# Recognition of a peptidylprolyl isomerase by a nanobody

The nanobody in this study covered a mixed surface on its target, a peptidylprolyl isomerase. Aromatic and aliphatic side chains from strands, helices and a loop formed a hydrophobic patch with a lysine at its edge. A second loop offered an arginine, a serine and a short nonpolar stretch.

Target sequence: MLCLVCPQAKEGFTETSSGLQYKVLQEGSGENPTTGQMIAADYTGWLEDFESDKKFDSSRDRRQPLKFQVGIGKVIKGWDEALLDMKVGERRQIVVPPSLGYGSRSIGPIPAGSTLYFDVELKSIGAR

Starting nanobody sequence: EVQLVESGGGLVQAGGSLRLSCVASGIESDGRPMAWYRQPPGNERDWVATILGPFKIKADSVKGRFTVSRDNAKNTLYLQMNSLEPEDTATYYCWDYDSAIWGQGTLVTVSS

The binder's CDR2 lay over the patch, which included target residues Y43, L66, F68, V75, W79 and Y102. Its CDR3 met the target loop running from R105 to P109, and its framework residue W47 rested against G108 and P109 of that loop.

Each round mutated the working design, meaning the best design found up to that point. All structures, and every gain, loss or lack of change described here, were computed rather than measured.

## Round 1: P54V

Binder P54, in CDR2, lay against target L66, F68 and V75. Valine was predicted to be tolerated but offered no advantage, so proline stayed. V54 kept L66 and F68 while losing V75, suggesting that another compact nonpolar residue could do much the same job.

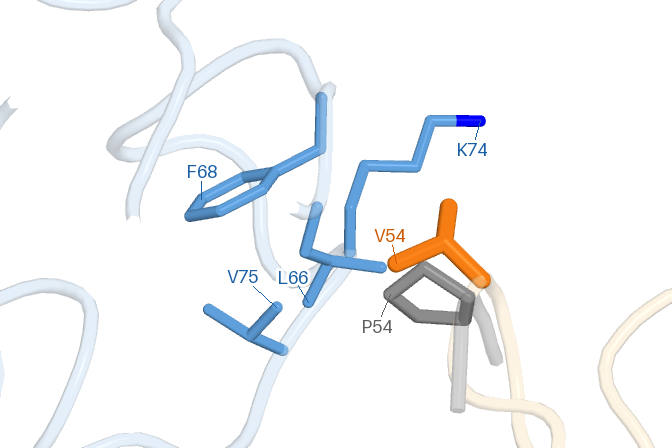
P54V beside target L66, F68, K74 and V75, with the old side chain gray, the new one orange and target residues blue. Only one of the repeated predictions is pictured each time, with dashes for its possible hydrogen bonds; a bond that most other predictions lack is treated as absent in the text.

## Round 2: D98V

In the binder's CDR3, D98 formed a salt bridge with target R105. Valine was predicted to impair binding and was not kept. The variant could not be placed reliably on the target, but removal of the charge facing R105 was a plausible cause.

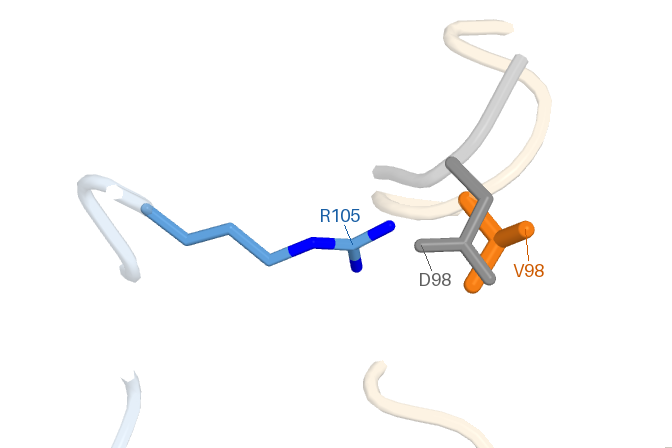
D98V beside target R105.

## Round 3: L52V/Y97E

Binder L52, in CDR2, touched target Y102. Binder Y97, in CDR3, lay against target I107 and hydrogen-bonded to the G108 backbone. With both mutations the modelled interface improved greatly, and the variant became the working design.

V52 retained Y102 and added I107. E97 settled against target R105 and S106, hydrogen-bonding to the S106 backbone, while binder P33 in CDR1 gained contact with R105 and I107. A slimmer, acidic side chain probably suited this arginine-bearing loop, although the round did not separate the two mutations.

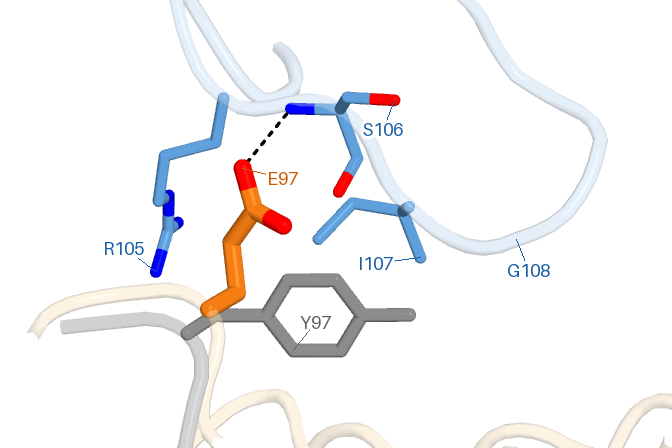
Y97E beside target R105, S106, I107 and G108.

## Round 4: V52A/G53Q

In CDR2, binder V52 contacted target Y102 and I107, while G53 only grazed target K74. The pair was predicted to be severely damaging and was discarded.

The binder shifted on the target. Both new residues made backbone hydrogen bonds to Y102, and Q53 reached target V75, but binder P33, P54 and F55 lost target R105, V75 and L66, respectively. The new contacts apparently did not repay the disturbance of established ones.

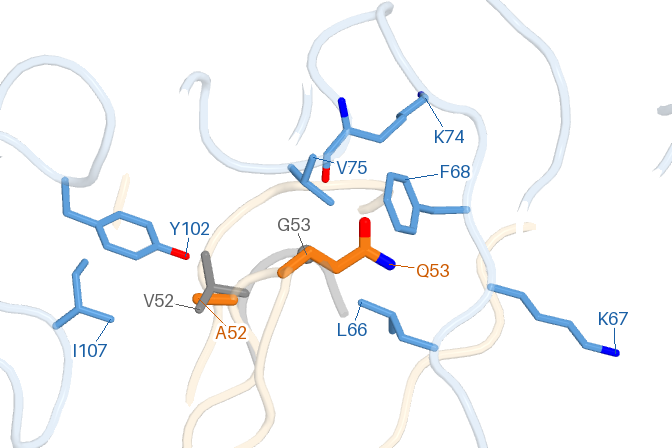
V52A/G53Q near target K74, V75, Y102 and I107, with the old binder laid onto the new pose.

## Round 5: G53Y/F55G

Binder G53 had little contact beyond a brush with target K74, whereas F55 nestled among target Y43, L66, V75 and W79. Predicted affinity was far lower after the double mutation, and the working design stood. No dependable binding arrangement emerged. Removing the phenyl ring probably left the hydrophobic patch unfilled, though tyrosine in place of glycine could also have distorted CDR2.

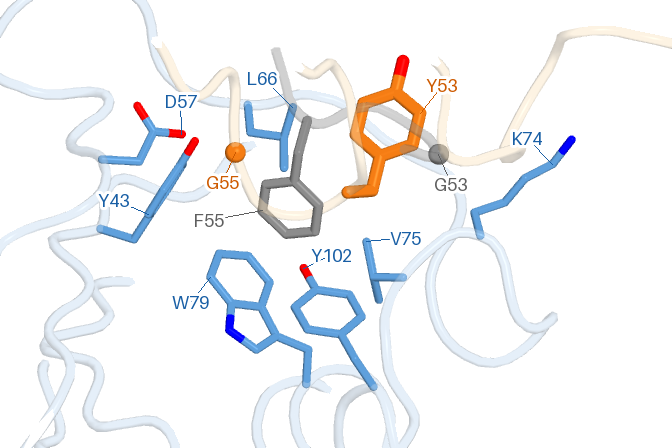
G53Y/F55G with target Y43, L66, K74, V75 and W79.

## Round 6: K56E/E97Y

Binder K56, in CDR2, scarcely reached target D57 and R62, while E97 engaged target R105 and S106. Reversing the first charge and restoring the original tyrosine was predicted to impair binding, so neither change was adopted.

E56 remained peripheral. Y97 returned to target I107 and G108, and the contacts gained by binder P33 and V52 in round 3 disappeared. This pointed to a role for glutamate at 97, although repulsion between E56 and target D57 could have contributed.

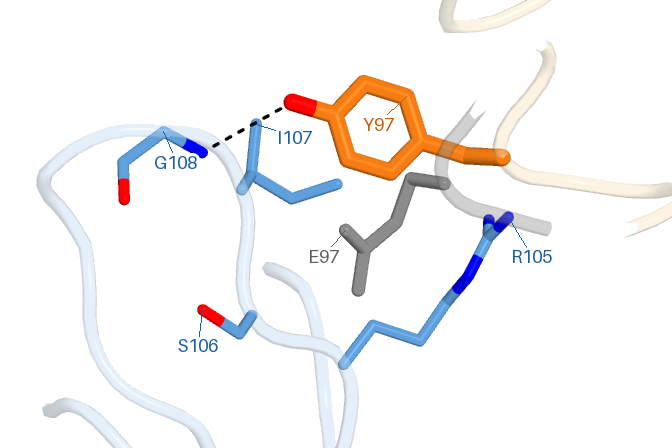
E97Y beside target R105, S106, I107 and G108.

## Round 7: P54A

Binder P54 still rested on target L66, F68 and V75. Alanine was predicted to be advantageous and entered the working design.

A54 lay against target K74, and their backbones formed a hydrogen bond, although binder V52 lost target I107. Unlike proline, alanine has an amide hydrogen to donate. Valine has one too, yet had brought no gain, so a small, unbranched side chain was probably also needed for the backbones to meet.

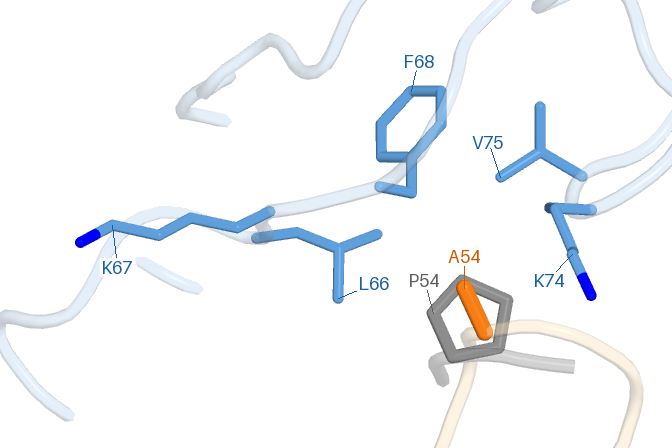
P54A beside target L66, F68, K74 and V75.

## Round 8: I57L

Binder I57, in CDR2, had initially touched target P109 but now lay against target D57. Predicted affinity was higher with leucine, which was carried forward. L57 kept the same partner, and binder A54 gained contact with target L66. Moving the side-chain branch away from the backbone may have let CDR2 settle more comfortably.

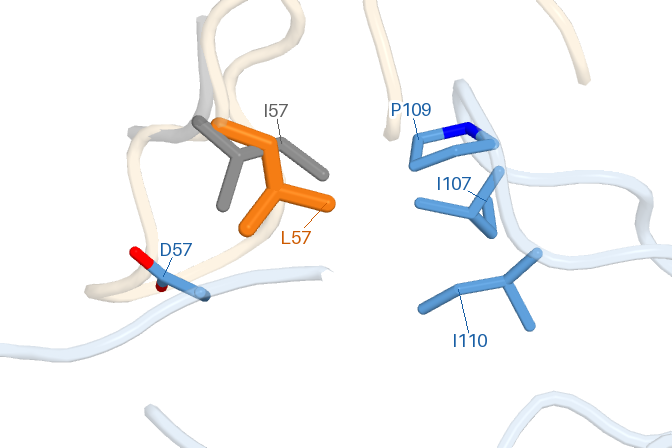
I57L among target D57, I107, P109 and I110.

## Round 9: V52A/G53Q

This pair recurred in the updated working design, where binder V52 touched target Y102 and G53 skimmed target K74. The modelled interface deteriorated sharply, and the pair was rejected.

Q53 contacted target K74, V75 and I76 and hydrogen-bonded to the I76 backbone. Binder F55 exchanged target V75 for I76 and F118, while binder A54 lost F68 and P33 lost R105. Accommodating glutamine seemed to displace its neighbours from more favorable positions.

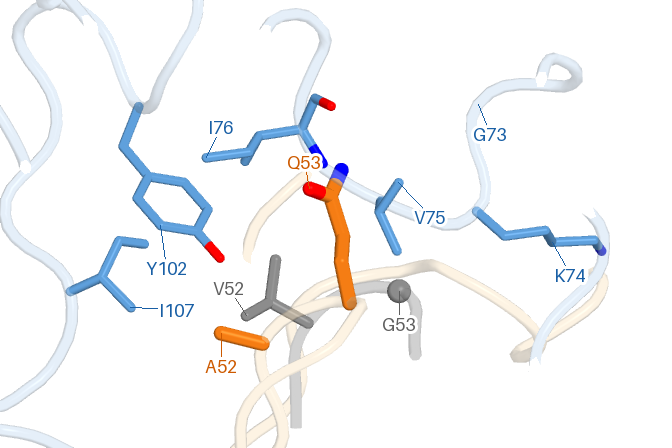
V52A/G53Q with target K74, V75, I76 and Y102.

## Round 10: A54Q

Binder A54 touched target L66 and F68 and shared a backbone hydrogen bond with K74. Glutamine was predicted to be highly damaging, and alanine was retained.

Q54 preserved those interactions and added packing against target K74 and V75, so the contacts alone did not explain the result. Fitting a longer, polar side chain against hydrophobic residues may have cost more than it returned.

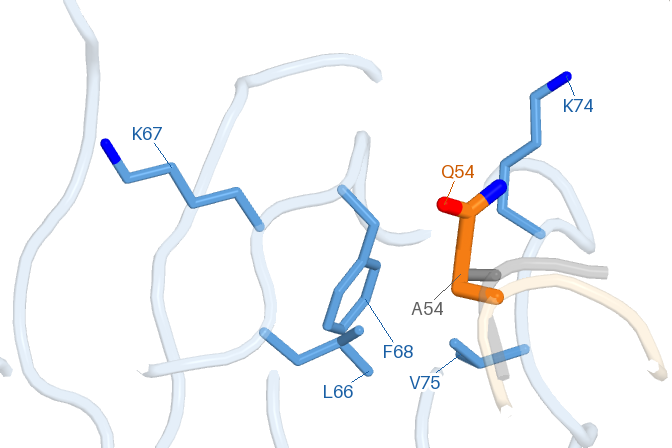
A54Q beside target L66, F68, K74 and V75.

## Round 11: K56R/L57W

Binder K56 made only glancing contact with target D57, against which binder L57 rested. Together the mutations were predicted to impair binding severely, and both were dropped.

R56 found no lasting partner. W57 spread across target F56, D57, Y102, I107, P109 and I110 and hydrogen-bonded to D57. However, binder P33 lost R105, and E97 lost its bond to S106. The bulky indole may have pushed that target loop out of register with the binder.

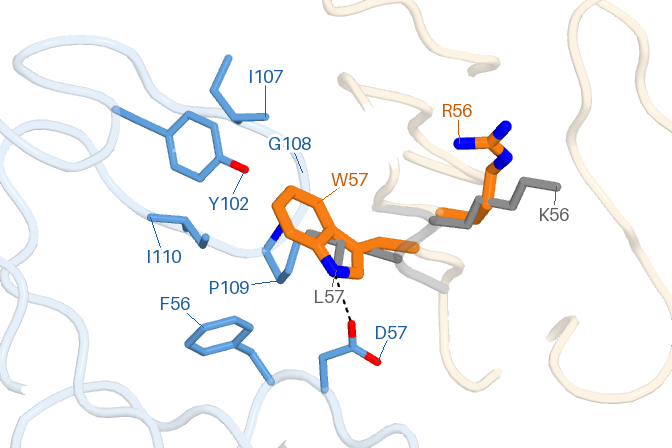
K56R/L57W with target F56, D57, Y102, I107, P109 and I110.

## Round 12: D30G/G53W

Binder D30 in CDR1 and G53 in CDR2 both lay at the fringe of target K74. The variant had much lower predicted affinity and was set aside. Its placement was uncertain. Tryptophan may have been too large for a glycine site, and losing an acid near the lysine could have added to the cost.

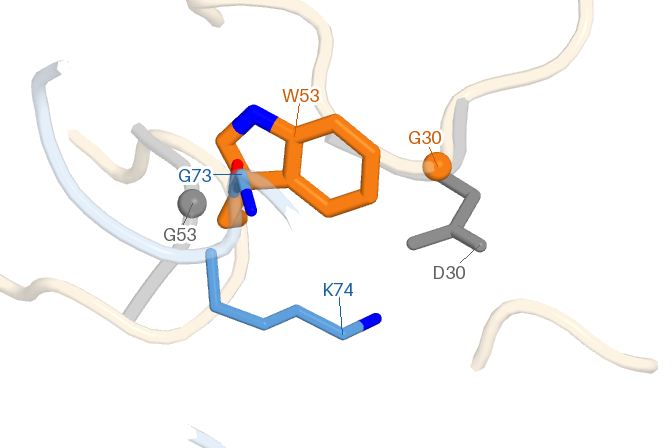
D30G/G53W near target G73 and K74, with the variant laid onto the earlier design's pose.

## Round 13: L57V/D98W

Binder L57 contacted target D57, and binder D98 paired with target R105. This combination was predicted to be strongly damaging, leaving the working design unchanged. No trustworthy structure was obtained. Loss of the salt bridge was a likely factor, as in round 2, but the shorter, branched valine at 57 could have shared the blame.

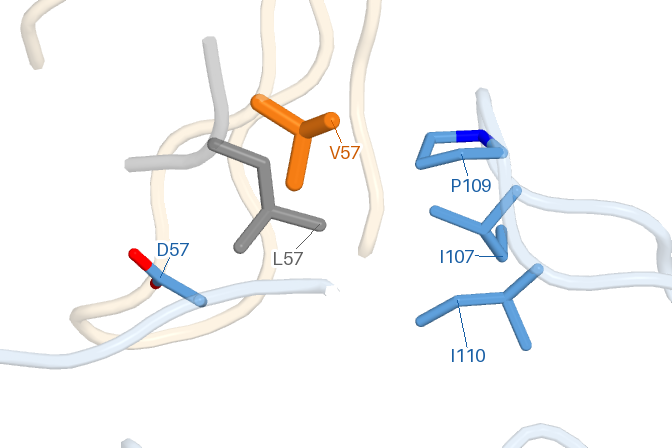
L57V among target D57, I107, P109 and I110.

## Round 14: V52A

Binder V52, which touched target Y102, was now mutated alone. Alanine was predicted to be tolerated, with no clear gain, and valine stayed. A52 still reached Y102, which may explain the tolerance. By comparison, G53Q was implicated in the large loss of round 9, either by itself or in combination with V52A.

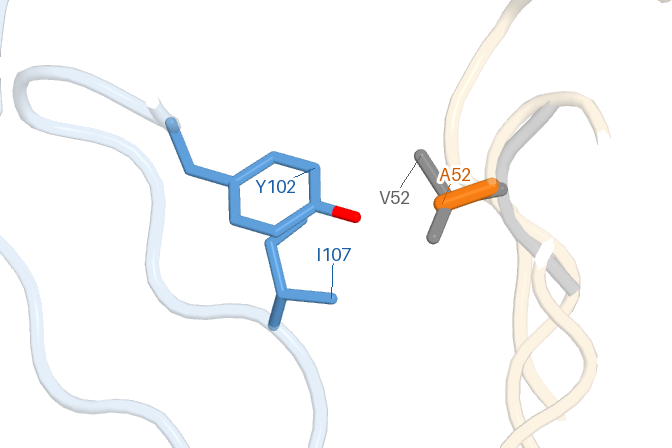
V52A beside target Y102 and I107.

## Round 15: D30E/A100K

Binder D30 hardly reached target K74, and A100 in CDR3 had no consistent target contact. The modelled interface improved, and both mutations joined the working design.

E30 formed a salt bridge with K74, whereas K100 remained without a stable partner. Glutamate's extra methylene probably brought the charges within range, although an indirect contribution from K100 could not be excluded.

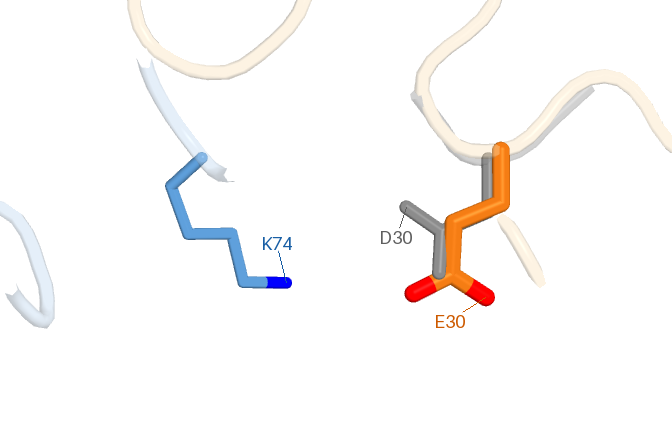
D30E beside target K74.

## Round 16: E97D/D98T

Binder E97 lay along target R105 and S106 and bonded to the S106 backbone, while D98 supplied the salt bridge to R105. Predicted affinity was lower with the two mutations, which were not retained.

D97 took over the salt bridge and T98 hydrogen-bonded to R105, but the interactions with S106 were gone. A single short acid apparently could not replace two acids with distinct roles.

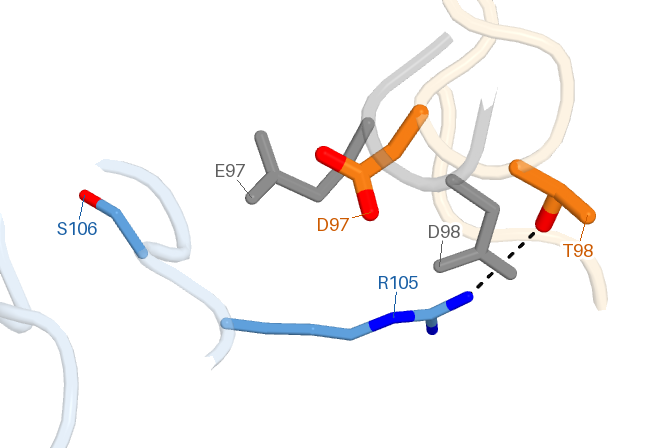
E97D/D98T beside target R105 and S106.

## Round 17: F55D/L57F

Binder F55 sat among target Y43, L66, V75 and W79, and L57 touched target D57. The modelled interface deteriorated greatly, and the variant was discarded.

D55 hydrogen-bonded to target Y102 but made none of the ring's former contacts. F57 reached target F56, D57, I107, P109 and I110. A carboxylate was probably a poor match for the hydrophobic patch, and aromatic bulk at 57 either failed to compensate or added to the harm.

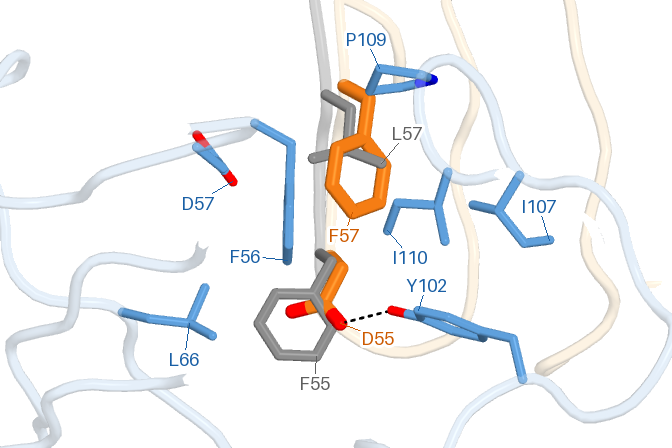
F55D/L57F with target F56, D57, L66, Y102, I107 and P109.

## Round 18: D98E

Binder D98, the salt-bridge partner of target R105, was lengthened without a change of charge. The mutation was predicted to impair binding, so aspartate remained.

E98 kept the bridge, and binder V52 regained target I107, leaving no obvious explanation in the contacts. The longer side chain may have paid a greater conformational price for the same pairing.

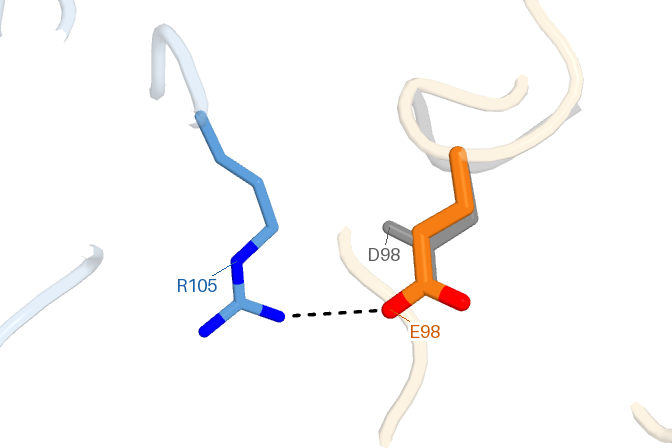
D98E beside target R105.

## Round 19: A54F

Binder A54 now touched target F68 and held its backbone bond with K74. Predicted affinity was far lower with phenylalanine, and the mutation was rejected.

F54 contacted target L66, F68 and K74, but the backbone bond vanished and binder E97 no longer lay against R105. The ring probably held the backbones apart, despite its chemical match to the patch.

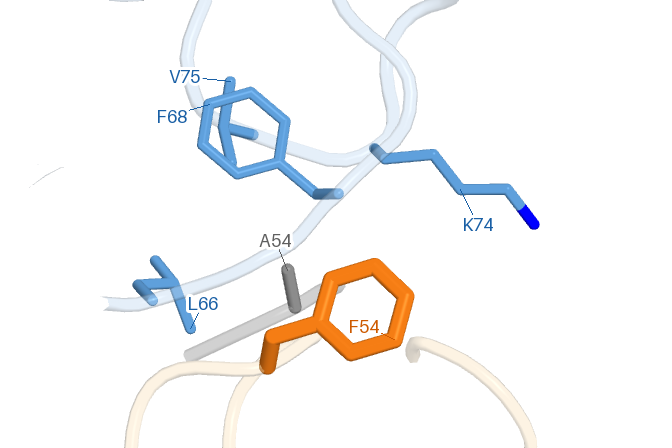
A54F beside target L66, F68, K74 and V75.

## The resulting design and the target's preferences

The best design overall carried D30E/L52V/P54A/I57L/Y97E/A100K. It was predicted to bind far better than the starting nanobody, and its interface was modelled with confidence.

Final nanobody sequence: EVQLVESGGGLVQAGGSLRLSCVASGIESEGRPMAWYRQPPGNERDWVATIVGAFKLKADSVKGRFTVSRDNAKNTLYLQMNSLEPEDTATYYCWDEDSKIWGQGTLVTVSS

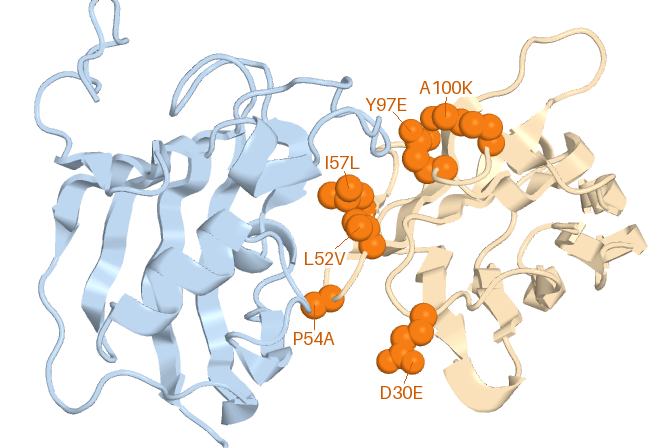
The whole final complex, with the target pale blue, the binder pale orange and side chains that differ from the start as orange spheres.

At the hydrophobic patch, the predictions favored keeping binder F55 against target Y43, L66, V75 and W79, although it was only ever replaced alongside another mutation. Its neighbours did best when modest in size: valine or alanine at 52 against target Y102, glycine at 53, alanine at 54 for the backbone bond to target K74, and leucine at 57 against target D57.

Around the patch, the predictions favored acids of suitable length. Binder E30 reached target K74, E97 engaged the S106 backbone, and D98 paired with R105. Binder P33 and W47, neither of which was mutated, supplied packing along the target's R105 to P109 loop.

The predictions disfavored glutamine or phenylalanine at binder position 54 and every tested replacement of D98, along with variants that removed F55, put a large residue at 53 or placed an aromatic ring at 57. Several of these touched more of the target yet had lower predicted affinity, which suggested that added contact was worth little when it disturbed the existing fit.